Changing a nanobody against a Bacteroidota peptidyl-prolyl isomerase

An aspartate in a surface loop of the target sat at the centre of this site, with binder side chains meeting it from several directions. The target was a peptidyl-prolyl cis-trans isomerase from a Bacteroidota bacterium, and the binder was a 126-residue nanobody. All structures and binding outcomes here came from computational prediction, and none was measured.

Target sequence: MKNITLIFLTLFIFGCSESTVKDSKEQETKKVEKPQATNDNKDHMYAIINTNKGEIKIELAYEVTPLTVANFVALAEGDMPNPYAESGVPYYDGLTFHRVMANFMIQGGDPLATGSGNPGYSFKDEFTYLKHDRPGTLSMANSGPGTNGSQFFITHKDTPWLDGKHTVFGYVVKGQDVVNLIEKGDIIGHIEIVRAGQSAEDFNAIAVFEELK

Starting nanobody: QVQLQESGGGLVQAGGSLRLSCAASERLDSILYVGWFRQGPGKEREFAAAIMWSFGFTYYADSVKGRFTISRDNDKNTVYLQMNSLKPDDTAVYYCAADSGWLLRQILREEGMDYWGQGTQVTVSS

Structure prediction before any mutation:
């Protein structure tokens, strides 16, 4: 248990394995490999949620739902002013999954761990063509129209009855098994935002949120 | 009940270094954050650095980033603060503090800390 924390600390201290956060996409590759038909030419933004049960990697839909992604990223990186965390401290670090419903979803991101907490503001829904159509859908919790704050949920299965009621802003690409193991009270250690490619790197979460809110 | 004991304070010239230690009376396995606050002359006590015990993530106030390094030794239930490139403005009483996570409403703020040490004086002369 304690040694898992040291692995997560490779983000900071000994220069082992993870020198600082890097976009793996910035490279001077002169060695042209054969063209790959996959996603190598697409920019991506990921959230890696580090939990006491393992990592959950989510692709964030930063181009489709820029307002909602901006809020999430700014909170995750400690850039959003709020009444709970010390200035510059990532908002989600140390919070829990306070509500877990079997065969439905895991919900977290409430600094009060009650379902009533918010970051000191709310913002409008951002409904798009993204749907709750698979396990590992990342979506905003709310208490009605336009009440998005900091709480989010990740589904265990498709939940189409939530379409048009909750903003979908990402999908799990790795770690659904971790999502399925999360229990009430499990901890978010940290959420790392990985920016792969120039458009993801140019995404200024605070500026985007202020423009679109 | 966790008791925290600081050591390693003292007088140092500007540009110098000190290493503070904070030893806990019992295991810290159930503690969420352990860290350091400081109170300079005539100032309010402020956050300096912390480590999330189980995960090992570290946090620093802007005023100390790049100069201070927090670390831990699980076997000794001890947290260390390596303070380099010290400035006169770093003069303060340094307090070790721990947050058990029972009060998640205040994160790395003075009001959210459950346990406090007695403090150790650091004086940086010019």
């Amino acid at each position: 248990m304690k040694n898992i924390t040291l692995i997560f600390l490779t983000l900071f201290i000994f220069g082992c394995s993870e020198s600082t956060v890097k976009d793996s996409k910035e490279q001077e590759t002169k060695k042209v490999e054969k063209p790959q038909a996959t996603n190598d030419n697409k920019d991506h933004m990921y959230a890696i949620i580090n939990t006491n049960k393992g990592e959950i990697k989510i692709e964030l839909a930063y181009e489709v739902t820029p307002l909602t992604v901006a809020n999430f990223v700014a909170l995750a990186e400690g850039d959003m002013p709020n009444p709970y965390a010390e200035s510059g401290v990532p908002y989600y670090d140390g919070l829990t999954f306070h509500r877990v419903m079997a065969n439905f979803m895991i919900q977290g991101g409430d600094p009060l761990a009650t379902g009533s907490g918010n970051p000191g503001y709310s913002f409008k829904d951002e409904f798009t063509y993204l749907k709750h159509d698979r396990p590992g859908t990342l979506s905003m919790a709310n208490s009605g129209p336009g009440t998005n704050g900091s709480q989010f949920f990740i589904t265990h299965k498709d939940t189409p009855w939530l379409d048009g009621k909750h903003t979908v802003f990402g999908y799990v690409v790795k770690g659904q098994d971790v999502v399925n193991l999360i229990e009430k009270g499990d901890i978010i250690g940290h959420i790392e935002i990985v920016r792969a490619g120039q458009s993801a790197e140019d995404f200024n979460a605070i500026a985007v949120f202020e423009e679109l809110k | 009940q966790v008791q925290l004991q600081e050591s390693g304070g003292g007088l140092v010239q500007a540009g110098g270094s000190l290493r503070l230690s904070c030893a806990a009376s019992e295991r810290l396995d159930s503690i969420l954050y352990v860290g350091w606050f400081r109170q300079g002359p005539g100032k309010e006590r402020e956050f300096a650095a912390a480590i999330m015990w189980s995960f090992g993530f570290t946090y620093y106030a802007d005023s100390v980033k790049g100069r201070f390094t927090i670390s831990r030794d699980n076997d000794k239930n001890t947290v260390y603060l390596q303070m380099n490139s010290l400035k006169p403005d770093d003069t303060a009483v340094y307090y070790c503090a721990a947050d058990s996570g029972w009060l998640l409403r205040q994160i790395l703020r003075e009001e959210g800390m459950d346990y406090w040490g007695q403090g150790t004086q650091v004086t940086v002369s010019s």

Residues were numbered sequentially along each chain, without an antibody numbering scheme, and every change was in the binder. At the start, binder Y33 in CDR1 and M52 and Y59 in CDR2 surrounded that aspartate, target D93. Binder F55 and F57 lay over neighbouring strands near target G189, while CDR3 ran along the target loop from Y84 to V89.

The first mutant was L104→N, in CDR3, where the leucine only grazed target G94, T96 and P111. According to the structural model, the change increased binding, and this became the best design so far. The asparagine had no lasting contact with the target, and the nanobody settled into a different position. A polar group may have suited a spot where leucine was poorly buried, but no new bond from N104 explained the gain.

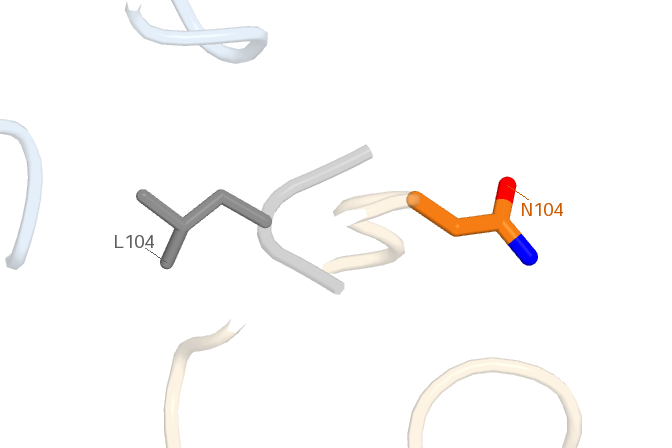
L104→N, with the old binder laid onto the new pose and no target residue near enough to draw; close-ups show the old side chain gray, the new one orange and target residues blue. Each close-up shows one of several predicted models, with close polar atoms joined by dashes; the text counts only contacts that most of the models share.

Next came F57→Y + I107→T. In CDR2, F57 rested against target N50, G189 and H190. In CDR3, I107 made backbone-to-backbone hydrogen bonds with target Y84 and E86 and leaned on Y84 and A85. Swapping in the pair gave a stronger predicted binder, and both changes were carried forward. Y57 stayed on G189 and H190 and hydrogen-bonded to N50. T107 kept the backbone bonds and the A85 contact, perhaps because threonine, β-branched like isoleucine, supports the same extended backbone. This mutant alone could not apportion the credit.

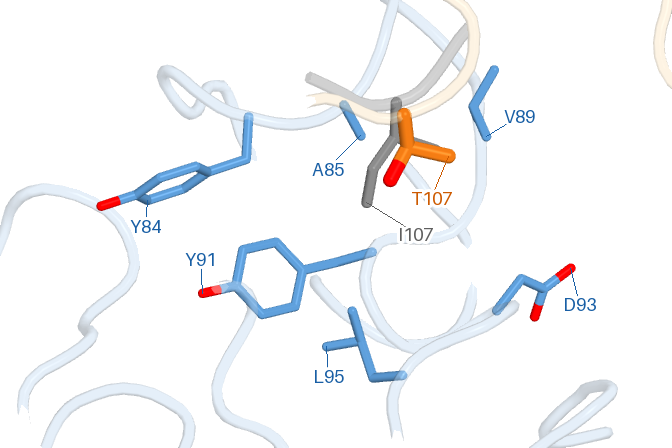
I107→T, shown with target Y84, A85, V89, Y91, D93 and L95.

Y33→L replaced the CDR1 tyrosine that hydrogen-bonded to the backbone of target D93. Introduced into the best design so far, it produced a large loss in predicted binding and was dropped. The leucine made no dependable contact and the binder moved. Binder F47 came off target E86, Y59 came off V89, and Q106 lost its bond to the P83 backbone. Such scattered losses suggested that the tyrosine helped seat the whole binding face.

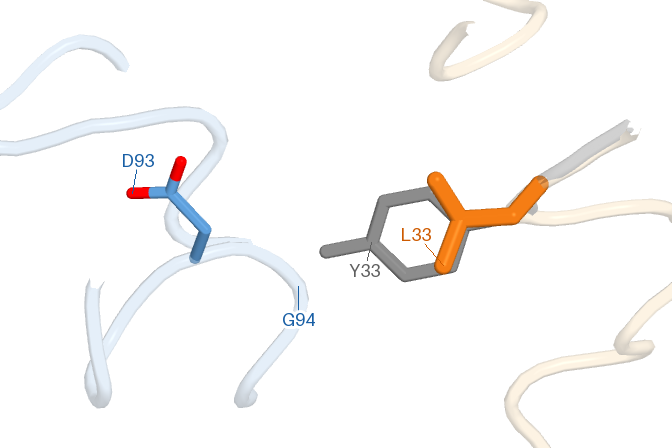
Y33→L, shown with target D93 and G94.

F55→S altered the CDR2 phenylalanine that covered target T51, N52, I187 and G189. The change sharply reduced computed binding and was not kept. The model could no longer place the nanobody with confidence. A broad ring can cover the flat surface around a glycine and reach an adjacent isoleucine, and serine was probably too small and polar for that job.

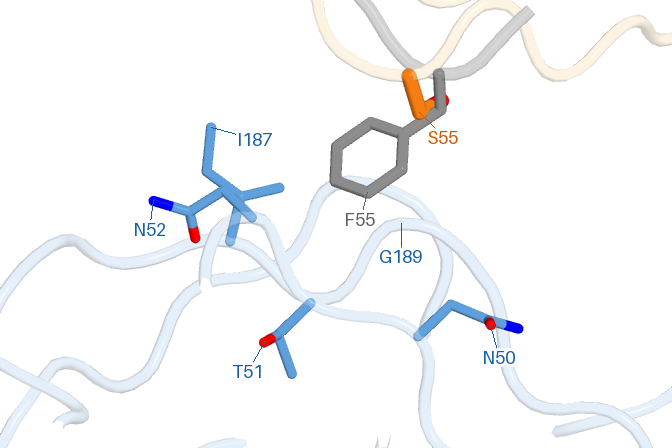
F55→S, shown with target N50, T51, N52, I187 and G189.

Y57→F removed the hydroxyl from the ring that bonded to target N50 and lay on G189 and H190. With phenylalanine restored, the binder was expected to bind about the same, so Y57 stayed. F57 touched the same target residues without the hydrogen bond, which evidently added little. Because this mutant retained T107, it pointed to I107→T as the likely source of the earlier paired gain.

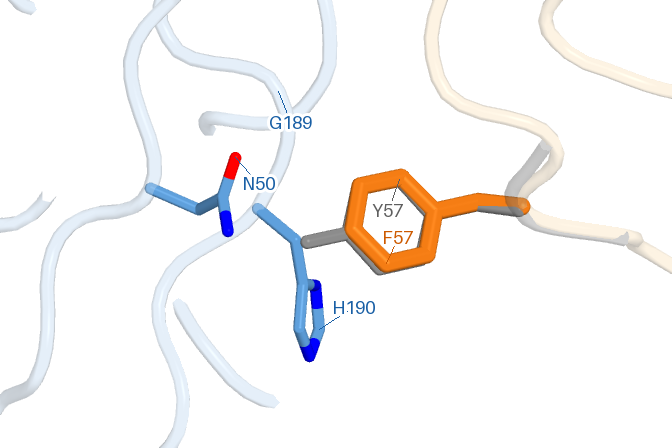
Y57→F, shown with target N50, G189 and H190.

The next change was Y59→H, at the CDR2 tyrosine that lay across target V89, P90 and D93 and hydrogen-bonded to D93. The modelled hold on the target became much looser, and the change was discarded. Histidine retained only the P90 contact, and binder Y33 also lost its bond to the D93 backbone. The shorter side chain probably could not span the valine and proline while reaching the aspartate.

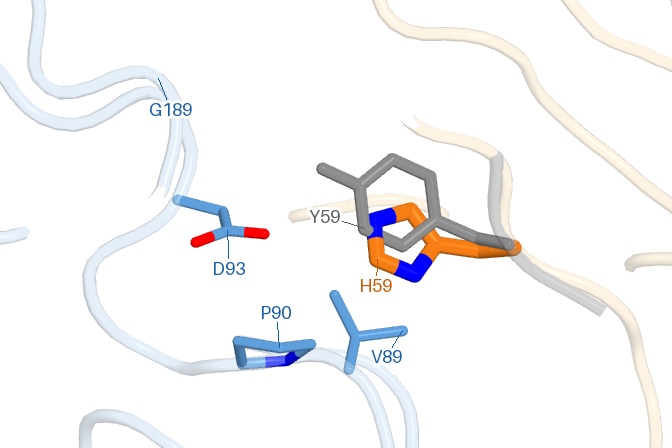
Y59→H, shown with target V89, P90, D93 and G189.

Q106→I + L108→V changed the CDR3 residues on either side of T107. Q106 hydrogen-bonded to the backbone of target P83, and L108 sat against target V89. The model indicated a steep fall in binding, and neither change was retained. I106 merely brushed target Y84, and V108 still reached V89. Between them, T107 lost its backbone bonds to Y84 and E86 and its contact with A85. Crowding β-branched residues together may have distorted this stretch, although neither change could be blamed individually.

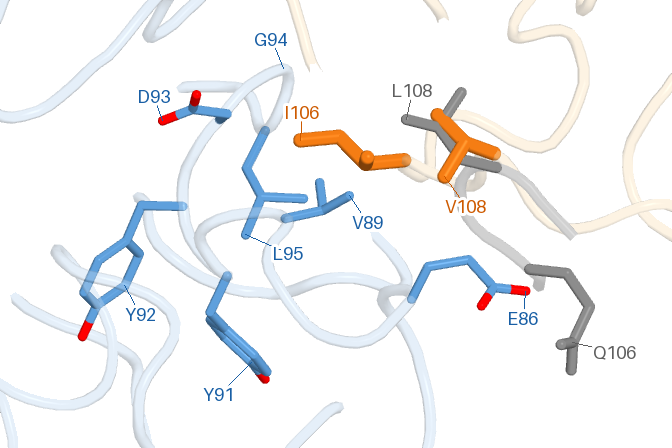
Q106→I + L108→V, with the old binder laid onto the new pose, shown with target E86, V89, Y91, Y92, D93, G94 and L95.

Y57→F + Y59→R changed both CDR2 tyrosines, the first touching target N50, G189 and H190, the second V89, P90 and D93. Swapping them in left a far weaker predicted binder, which was set aside. No reliable bound arrangement emerged. Since Y57→F alone had been tolerated, arginine was the likely cause. Its charge could in principle complement D93, but its flexible chain probably made a poor substitute for a ring against V89 and P90.

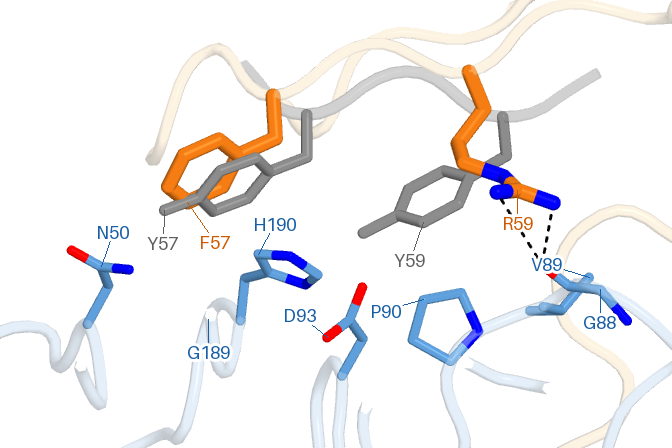
Y57→F + Y59→R, shown with target N50, G88, V89, P90, D93, G189 and H190.

Q106→L put a nonpolar side chain in place of the glutamine bonded to the target P83 backbone. It produced essentially no net change in predicted binding, and Q106 remained. The leucine settled against target Y84, so hydrophobic contact may have offset the missing hydrogen bond. Losing that bond was therefore unlikely, by itself, to explain the result of Q106→I + L108→V.

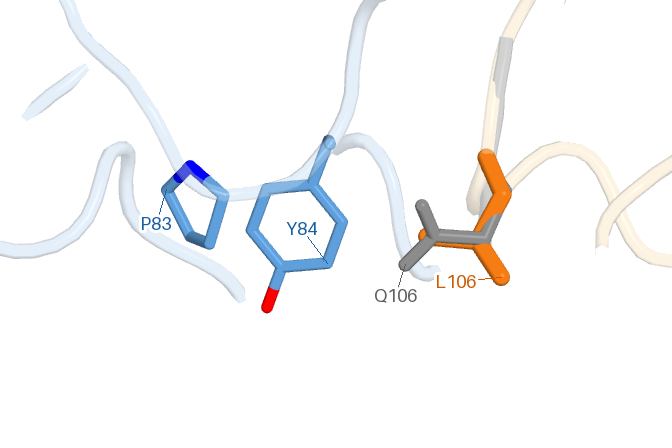
Q106→L, shown with target P83 and Y84.

Y33→F took the hydroxyl off the CDR1 residue that bonded to the target D93 backbone. The change left computed binding much as it was and was not adopted. F33 only skimmed target D93 and G94, while binder Q106 gained contact with target Y84. Set beside the leucine mutant, this suggested that the aromatic ring's shape and bulk mattered more than the hydrogen bond.

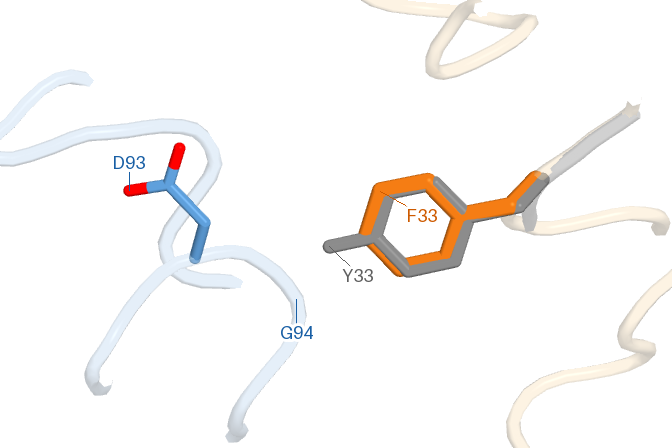
Y33→F, shown with target D93 and G94.

Y59→W placed a larger ring where tyrosine met target V89 and P90 and bonded to D93. With it in place, the binder was expected to bind far worse, so the tyrosine stayed. The model found no trustworthy placement for the nanobody. Histidine, arginine and tryptophan all have hydrogen-bond donors, so this position seemed to need tyrosine's particular fit, a flat ring with a donor at its tip.

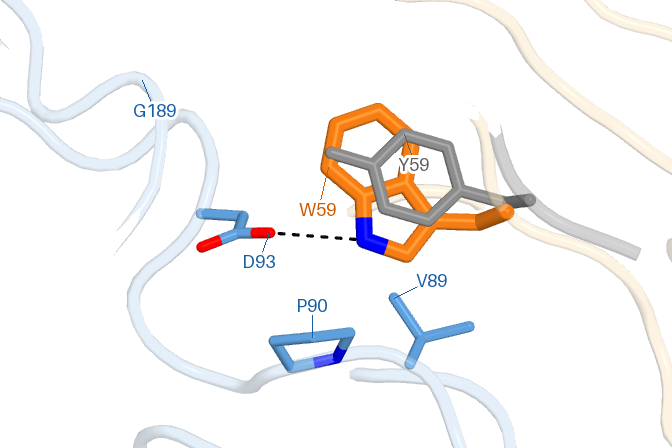
Y59→W, shown with target V89, P90, D93 and G189.

R105→Y exchanged a CDR3 arginine that lay against target L112. The predicted hold on the target loosened, and the change was left behind. The tyrosine also touched L112, so the contacts did not explain the loss. Arginine's charge or flexibility may have mattered.

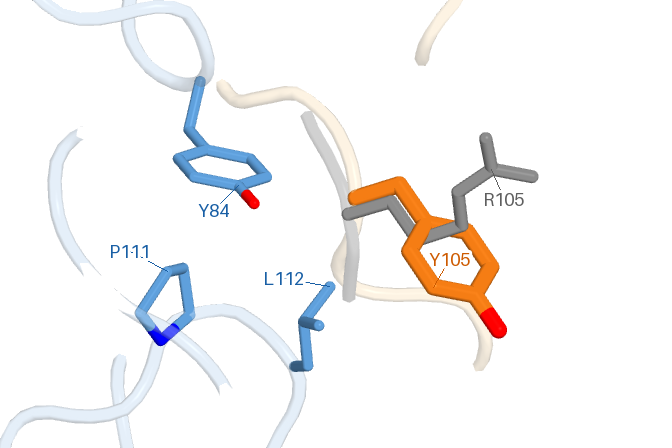
R105→Y, shown with target Y84, P111 and L112.

W102→G removed a bulky CDR3 side chain that had no persistent contact with the target. According to the model, binding increased, making this the best design so far. The glycine made no lasting contact either, so the effect was presumably indirect. Its small size and freer backbone may have helped the rest of CDR3 settle against the target loop.

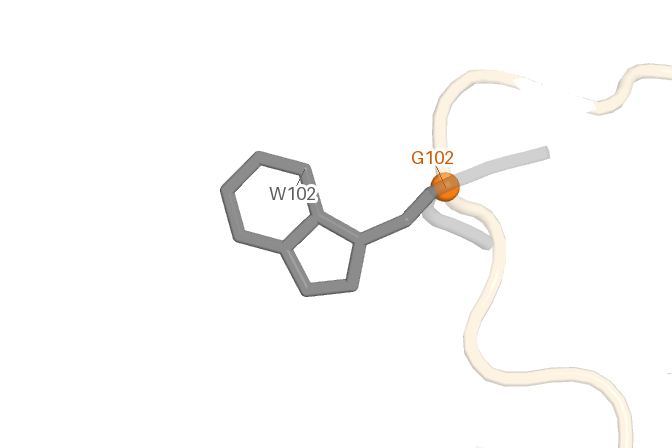
W102→G, with no target residue near enough to draw.

Q106→L was then tried alongside G102, again replacing the glutamine bonded to the target P83 backbone. The swap gave a roughly equally good predicted binder, and the glutamine was retained. L106 again leaned on target Y84, and binder R105 gained a backbone-to-backbone hydrogen bond with target P111. As before, the new contacts appeared only to balance the lost bond.

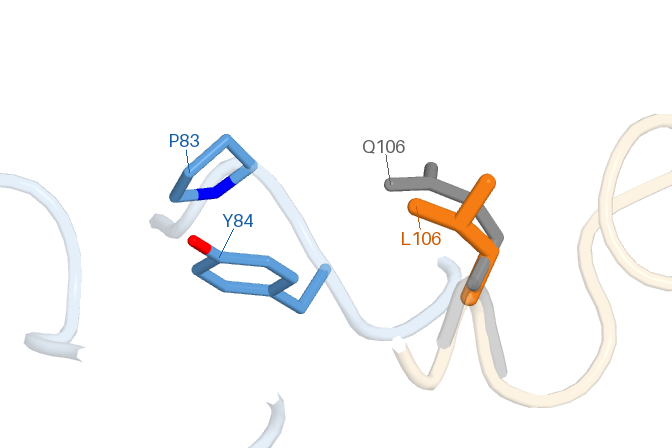
Q106→L in the G102 design, shown with target P83 and Y84.

E110→R reversed the charge of a CDR3 residue that did not consistently touch the target. It produced no appreciable change in modelled binding and was not carried forward. The arginine found no regular partner either, suggesting that charge here mattered little.

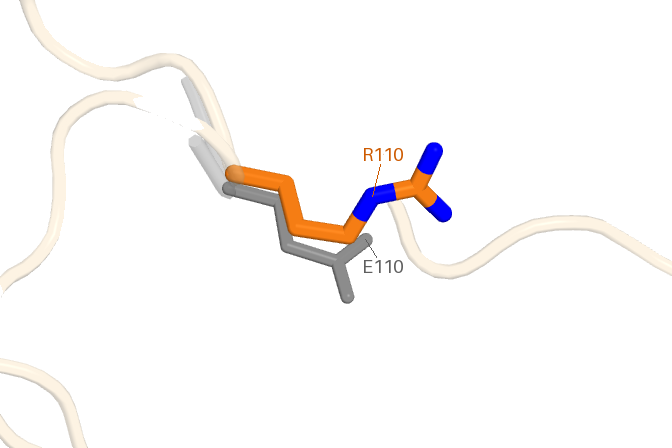
E110→R, with no target residue near enough to draw.

The best design overall carried F57→Y + W102→G + L104→N + I107→T. It was predicted to bind far better than the starting nanobody, with a confidently modelled interface. In that structure, binder R109 lay along target P83 to E86 and hydrogen-bonded to the backbones of N82, P83 and A85, while Y57 no longer showed its bond to N50.

Final nanobody: QVQLQESGGGLVQAGGSLRLSCAASERLDSILYVGWFRQGPGKEREFAAAIMWSFGYTYYADSVKGRFTISRDNDKNTVYLQMNSLKPDDTAVYYCAADSGGLNRQTLREEGMDYWGQGTQVTVSS

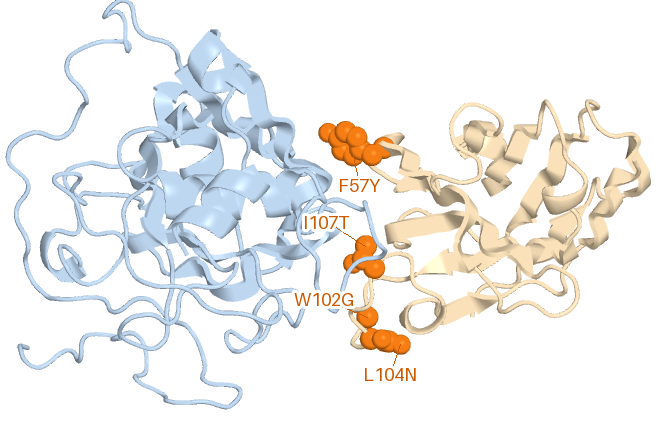
The whole final complex, with the target pale blue, the binder pale orange and the side chains that differ from the start as orange spheres.

Against this target, the predictions favored aromatic side chains around D93 and the adjoining strands. The binder did best with tyrosine at 59, spanning target V89 and P90 to reach D93, and phenylalanine at 55, covering I187 and G189. Either tyrosine or phenylalanine served at 33 and 57. The predictions also favored a CDR3 paired backbone to backbone with target Y84 and E86, with threonine at 107, glutamine or leucine at 106, and arginine over tyrosine at 105. L108 and R109 lined that loop too, though neither was changed on its own. Away from direct contact, glycine at 102 and asparagine at 104 were preferred to the original hydrophobic residues. The changes to avoid, on these predictions, were leucine at 33, serine at 55, histidine, arginine or tryptophan at 59, and isoleucine at 106 combined with valine at 108.